The target is an FeS cluster biogenesis domain-containing protein from unclassified Elusimicrobiota.

Target sequence: MRTFVTPGYLKALSEHSIDSPALYAPGSKALNILSKGGDPSWVVGDPTVQVESGIQEDDGRTLKVPSSFSFYAVRDDHEADCSCGCGGGSVVTFMLPEEY

Starting minibinder sequence: GKKKIKGKYYLEVHIRKTKDGKSYEVEPYLYGKNLKEEEKEEVMKKLRMKGYLKVLKKLEEKGYDEIEPDEYETFVFEFELN

Predicted structure:
Amino acid sequence: MRTFVTPGYLKALSEHSIDSPALYAPGSKALNILSKGGDPSWVVGDPTVQVESGIQEDDGRTLKVPSSFSFYAVRDDHEADCSCGCGGGSVVTFMLPEEY
Amino acid sequence: GKKKIKGKYYLEVHIRKTKDGKSYEVEPYLYGKNLKEEEKEEVMKKLRMKGYLKVLKKLEEKGYDEIEPDEYETFVFEFELN
Repeated sequence: MRTFVTPGYLKALSEHSIDSPALYAPGSKALNILSKGGDPSWVVGDPTVQVESGIQEDDGRTLKVPSSFSFYAVRDDHEADCSCGCGGGSVVTFMLPEEY
Repeated sequence: GKKKIKGKYYLEVHIRKTKDGKSYEVEPYLYGKNLKEEEKEEVMKKLRMKGYLKVLKKLEEKGYDEIEPDEYETFVFEFELN
């Protein structure tokens, strides 16, 4: 599974760069969850979520997790000729909600 | 982290600006002298986002827009877990 990050996500992560596990844990959790396939296929970092295990949304595909800033982590399948140049396959993209 | 995970590890991070210029692909490679197969997933889980943050700091110093589309860069970081 390939991992992609947007410029907005990179900047947000850099701006919240306290040397703390709390900064890294939501992204690491998202990658672990999404690498398993199936549902959820979306992990949403949400500063208002207080439940450490996250809150599953009614759509069955989305898990909200605690985070210091809002982000989307989305698993998708890219075609071999995708515009990103990855050659196809399963990918996870970290982005800000405004970048979606 | 778990107290049983202890040692010196290296995270090699390959980064590529996508061909369409919209994002960056990040790919971590984990190694260490005493890295055990059963530890790989747990050590990677602990270190990969720290490694990505270090790459982000390097890119911030350089400028996010200075990487050309489809351009590759590689960074290696040392981590010690106790």

All structures and binding changes described here are computational predictions, not laboratory measurements.

## Design 1: E25→K, K50→F

Binder E25, in strand 2, forms a salt bridge with target R2 and lies against target F4. Binder K50, in helix 1, rests on target Y24. For binding to the target, the pair of mutations is predicted to be highly detrimental. No reliable binding mode emerges. A lysine facing R2 probably turns attraction into repulsion, although F50 may contribute. The starting design remains the baseline.

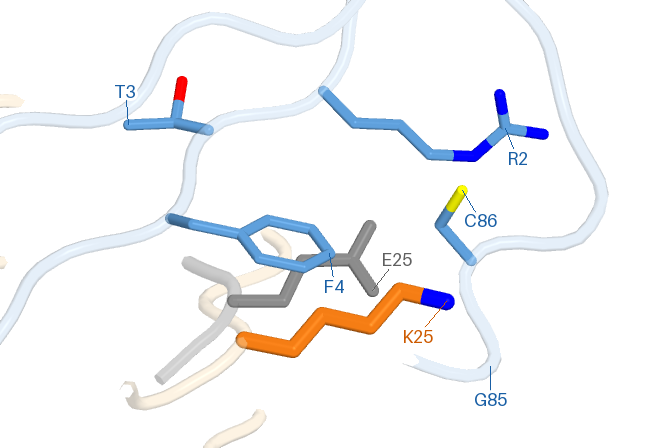
E25→K near target R2, T3 and F4, with the old side chain gray, the new one orange and target residues blue. In every panel, a dashed line is a polar contact in that particular model; a bond that most other predictions lack is treated as absent in the text.

## Design 2: E60→Y

Binder E60, in helix 1, only grazes target S14. E60→Y improves predicted binding. The tyrosine lies against target K11 and S14, suggesting that its ring covers helix surface that glutamate scarcely reaches. Binder Y52 also gains contact with target L31, while some packing on target V5 and T6 is lost. This design becomes the baseline.

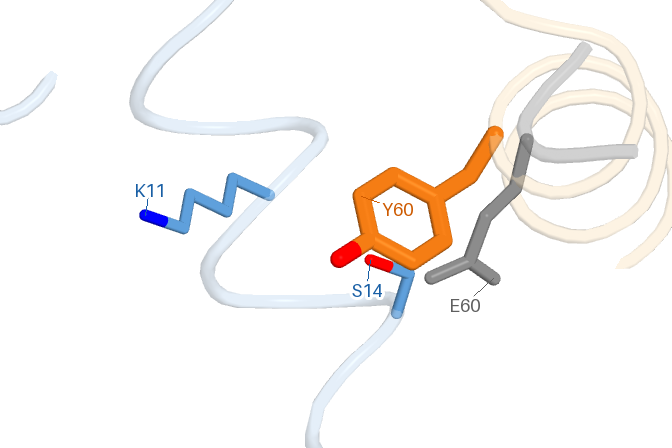
E60→Y beside target K11 and S14.

## Design 3: V26→T, L53→N

Binder V26, in strand 2, packs against target T3 and pairs with its backbone. Helix residue L53 meets target L13, L23 and Y24. In this variant, the binder's modelled hold is much weaker. Its placement becomes uncertain. Both mutations add polar groups, which may be costly to bury without hydrogen-bond partners. Neither is kept.

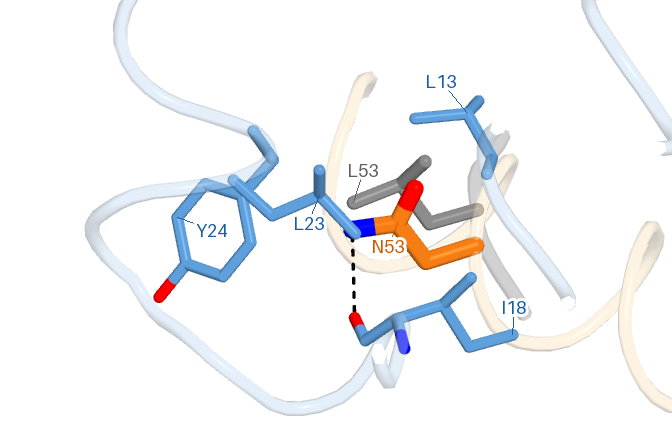
L53→N among target L13, I18, L23 and Y24.

## Design 4: K22→Q, L56→Y, Y64→R

Binder L56, in the helix, contacts target V5 and L10. In the binder's loops, K22 brushes target T6 and P7, and Y64 has no lasting contact. The triple mutant is classed as affinity-enhancing in the prediction. Y56 spans target L10, K11 and S14, and binder S23, Y24 and V26 gain packing. Q22 and R64 remain peripheral, so the broad Y56 ring is a plausible, though unisolated, cause. All three mutations enter the baseline.

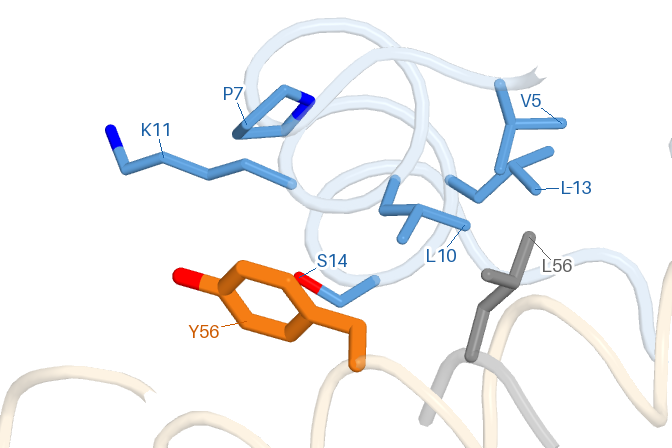
L56→Y near target V5, L10, K11 and S14.

## Design 5: E25→D, R48→A, Y56→M

Binder E25 pairs with target R2, helix residue R48 rests on target L31, and Y56 covers target L10, K11 and S14. The combination is expected to be very detrimental to binding. D25 keeps the salt bridge but stops packing against R2, A48 loses contact, and M56 reaches only L10. Smaller side chains apparently cover too little surface. The baseline stands.

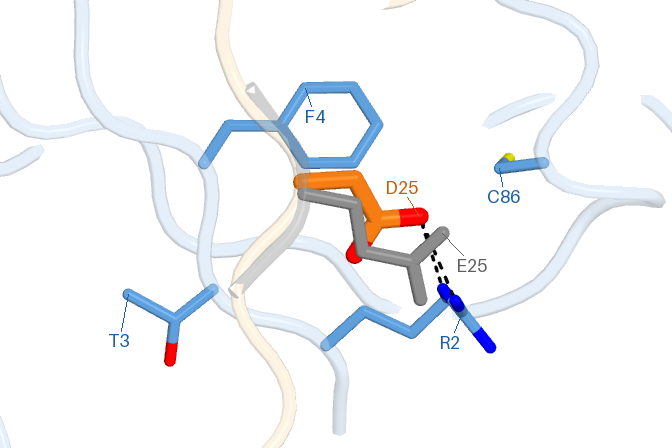
E25→D beside target R2, T3, F4 and C86.

## Design 6: K46→R

Binder K46, in the helix, skims target Y24. K46→R has essentially no effect on computed binding. Arginine makes the same marginal contact, as seems reasonable for a charge-preserving exchange at the interface's edge. It is not carried forward.

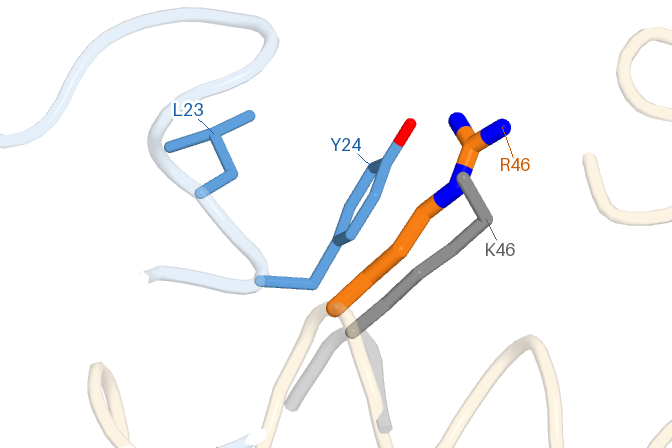
K46→R near target L23 and Y24.

## Design 7: R48→E, Y56→K

Binder R48 touches target L31, and Y56 lies across target L10, K11 and S14. With both mutated, the predicted hold on the target is far weaker. No dependable complex is obtained. Losing the ring, placing a positive charge near target K11 and reversing the charge at 48 could each contribute. The baseline is unchanged.

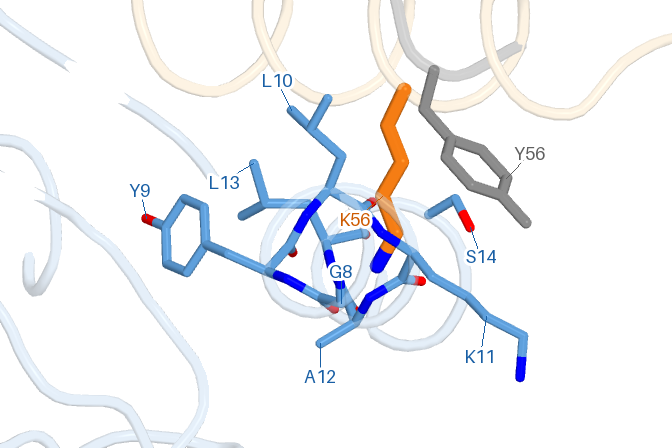
Y56→K near target L10, K11 and S14, with the variant laid onto the earlier design's pose.

## Design 8: S23→N, E25→L

Binder loop residue S23 touches target T6, while E25 engages target R2 and F4. The prediction classifies this mutant as strongly affinity-reducing. The binder shifts: N23 meets F4, L25 retains packing without the salt bridge, and binder D20 loses some contacts with target S83. The charge pair may help hold this region in register. Both mutations are discarded.

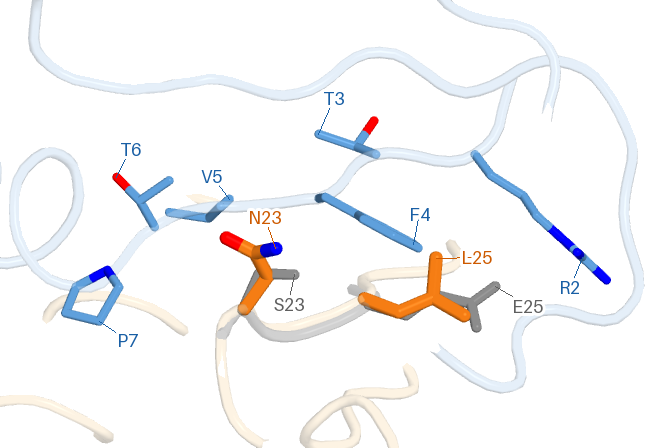
E25→L and S23→N along target R2, F4 and T6.

## Design 9: K19→Q, D20→S, M49→L

Binder loop residues K19 and D20 form backbone hydrogen bonds with target C84 and S83, respectively. Helix residue M49 nestles against target Y24, G27 and F94. For modelled binding, these mutations are severely detrimental. Q19 and S20 disengage, binder R16 and T18 lose C84, and L49 no longer reaches F94. Both loop release and leucine's shorter reach may matter. The baseline is retained.

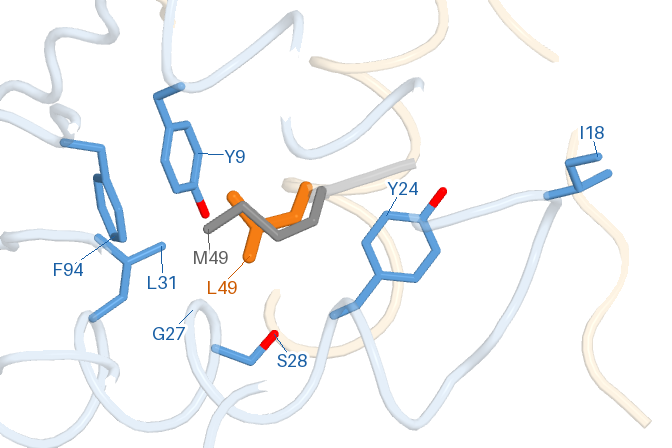
M49→L among target Y24, G27 and F94.

## Design 10: L53→F

In the baseline, binder L53 contacts target L13, S14 and I18. L53→F weakens predicted binding. Phenylalanine keeps L13 but trades S14 and I18 for target L23. Hydrophobicity alone seems insufficient here, and the rigid ring probably fits less well. Leucine stays.

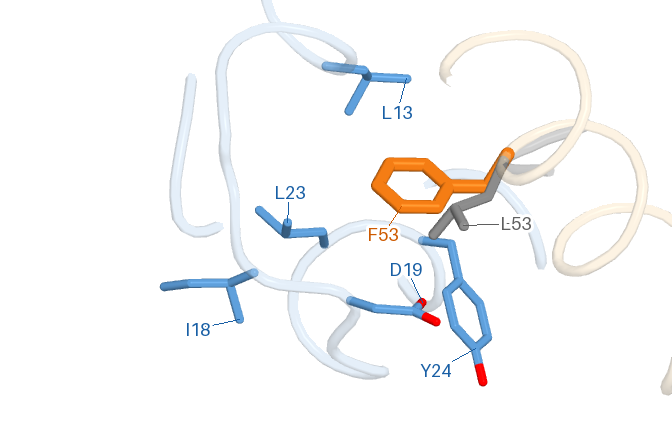
L53→F near target L13, I18 and L23, with the old binder laid onto the new pose.

## Design 11: D20→S, E25→W, Y52→V

Binder D20 hydrogen-bonds to target S83, E25 pairs with target R2, and helix residue Y52 lightly contacts target T3, V5, L10 and L13. This variant's hold is computed to be much weaker. Its position is unresolved, so contacts cannot explain the result, although tryptophan cannot supply the salt bridge. Nothing is carried forward.

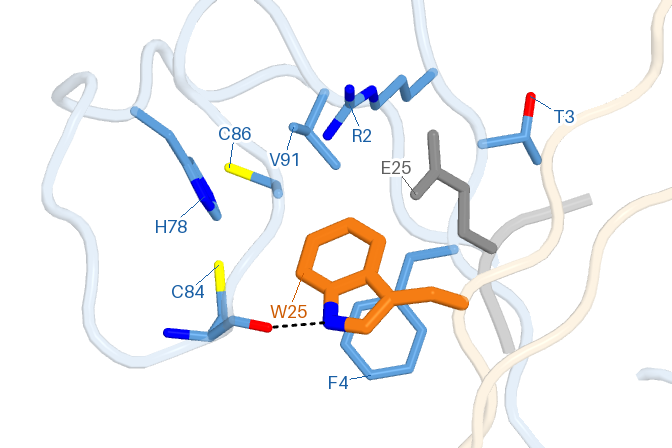
E25→W near target R2, F4, C84 and C86.

## Design 12: R16→Q, K45→Q

Binder R16, in strand 1, hydrogen-bonds to the backbone of target C84. In the helix, the backbone of K45 bonds to target S28. The double mutant is predicted to be sharply affinity-reducing. Q16 loses contact, whereas Q45 keeps its bond and adds another to target N32. This points to the loss of the long arginine as the likelier cause. The baseline stands.

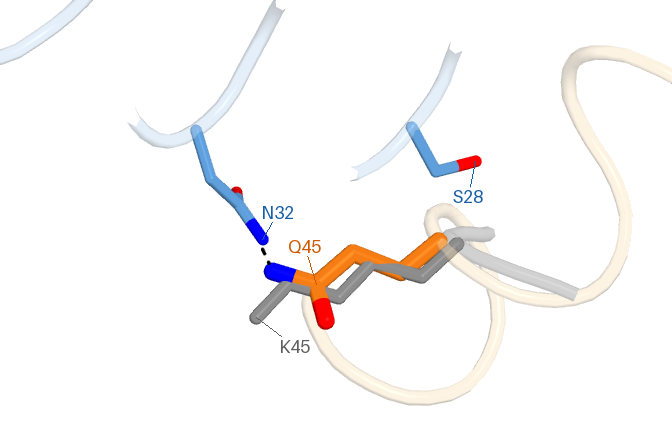
K45→Q beside target S28 and N32.

## Design 13: K45→Q, L53→V

Binder K45 bonds through its backbone to target S28, and L53 sits against target L13, S14 and I18. For predicted binding, the pair is beneficial. Q45 preserves the backbone bond, and V53 contacts target L13, S14 and Y24. Compact valine may suit this patch, but neither mutation is tested alone. The result also strengthens the suspicion against R16→Q in design 12. Both mutations join the baseline.

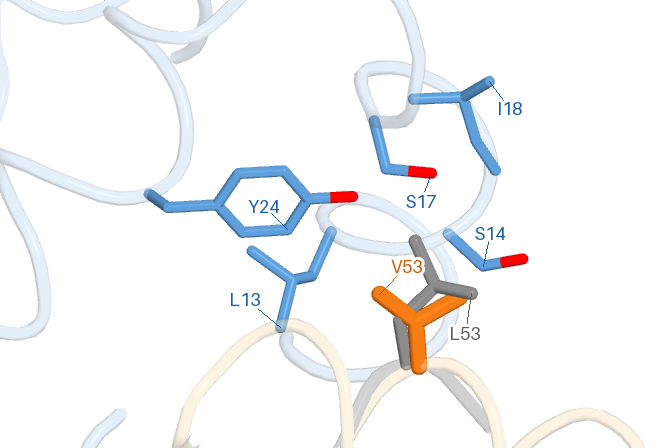
L53→V among target L13, S14, I18 and Y24.

## Design 14: Q45→K, V53→K, Y60→K

Binder Q45 bonds to target S28, V53 meets target L13, S14 and Y24, and Y60 now just brushes target P7. The three lysines weaken modelled binding. K45 keeps the bond, K53 keeps the packing and adds a hydrogen bond to the backbone of target H16, and K60 has no stable partner. Partly burying a charge at 53 may cost more than the new bond returns. None is adopted.

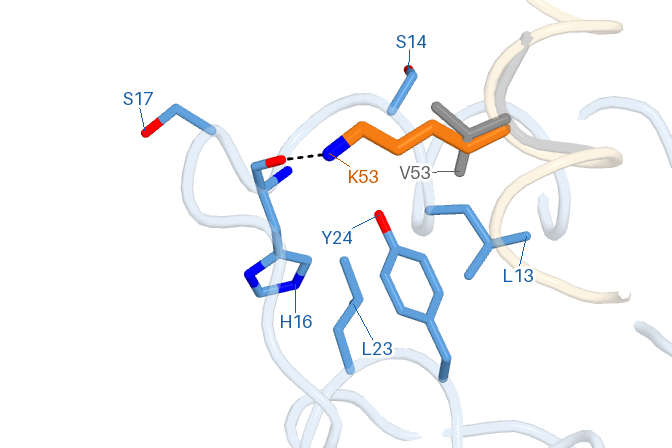
V53→K near target L13, S14, H16 and Y24.

## Design 15: E25→I, Y60→M

Binder E25 contacts target R2 and F4, while Y60 grazes target P7. In this variant, the expected hold on the target is far weaker. I25 packs against target R2, F4 and C86 without a salt bridge, and M60 makes no steady contact. Binder R16 and D20 lose hydrogen bonds to target C84 and S83. As in design 8, removing the acid may unsettle the neighbouring loop. The baseline is unchanged.

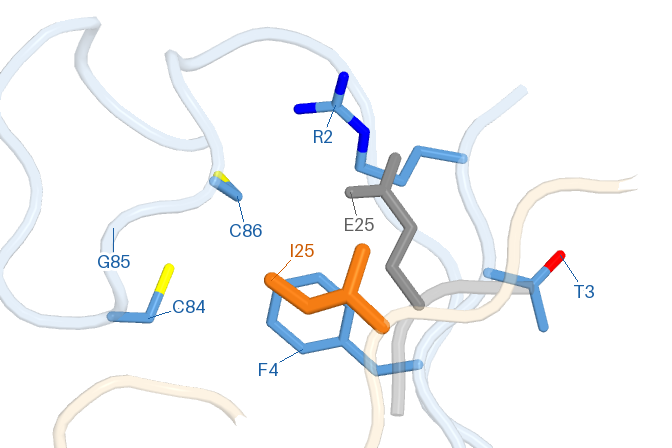
E25→I beside target R2, F4, C84 and C86.

## Design 16: R16→S, T18→M, V26→Y

Binder R16 bonds to target C84, loop residue T18 touches target F4 and C84, and V26 lies against target T3 and V5. The mutant's predicted class is strongly affinity-reducing. No trustworthy arrangement is found. Serine probably cannot reach C84, and the two larger side chains may crowd the strand pairing. The baseline is kept.

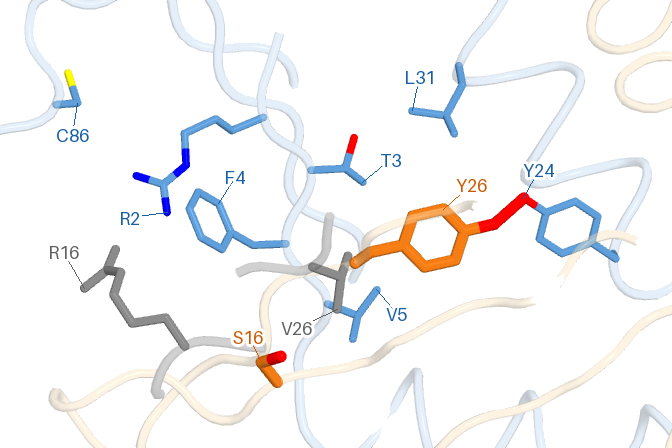
V26→Y and R16→S near target R2, T3, F4 and V5.

## What the target favors

The best overall is design 13, which carries K22→Q, K45→Q, L53→V, L56→Y, E60→Y and Y64→R. Its interface is confidently modelled, and its predicted binding is far better than that of the starting design.

Final sequence: GKKKIKGKYYLEVHIRKTKDGQSYEVEPYLYGKNLKEEEKEEVMQKLRMKGYVKVYKKLYEKGRDEIEPDEYETFVFEFELN

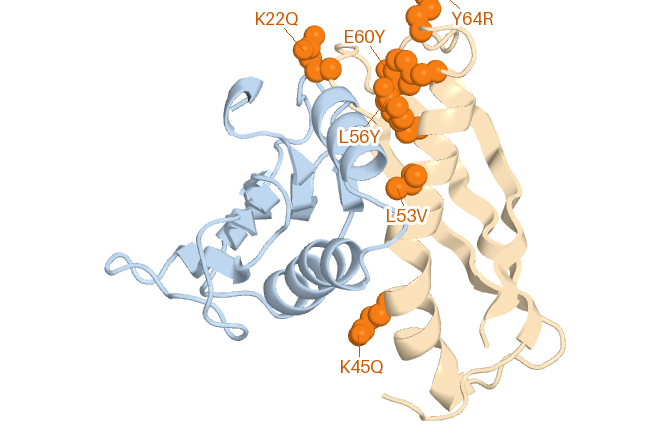
The final complex, with the target pale blue, the binder pale orange and side chains that differ from the start as orange spheres.

The predictions favor a binder strand whose Y24 and V26 pair with the backbones of target V5 and T3, with glutamate at 25 reaching target R2. Next to it, they favor keeping binder R16, T18, K19 and D20 against the target loop from S83 to G85.

Along the binder helix, the preferred combination has R48 on target L31, a long, flexible M49 reaching target F94, a compact nonpolar residue at 53, and tyrosine at 56 across target L10, K11 and S14. Tyrosine at 60 helps when introduced, although its final contact is marginal. Position 45 acts mainly through its backbone, and position 46 accepts lysine or arginine.

The predictions disfavor phenylalanine at binder position 53. Less certainly, because the evidence comes from combined mutations, they also disfavor replacing E25 (even with aspartate), shortening R16 or D20, making 53 polar or charged, making 26 polar or bulky, and removing the ring at 56.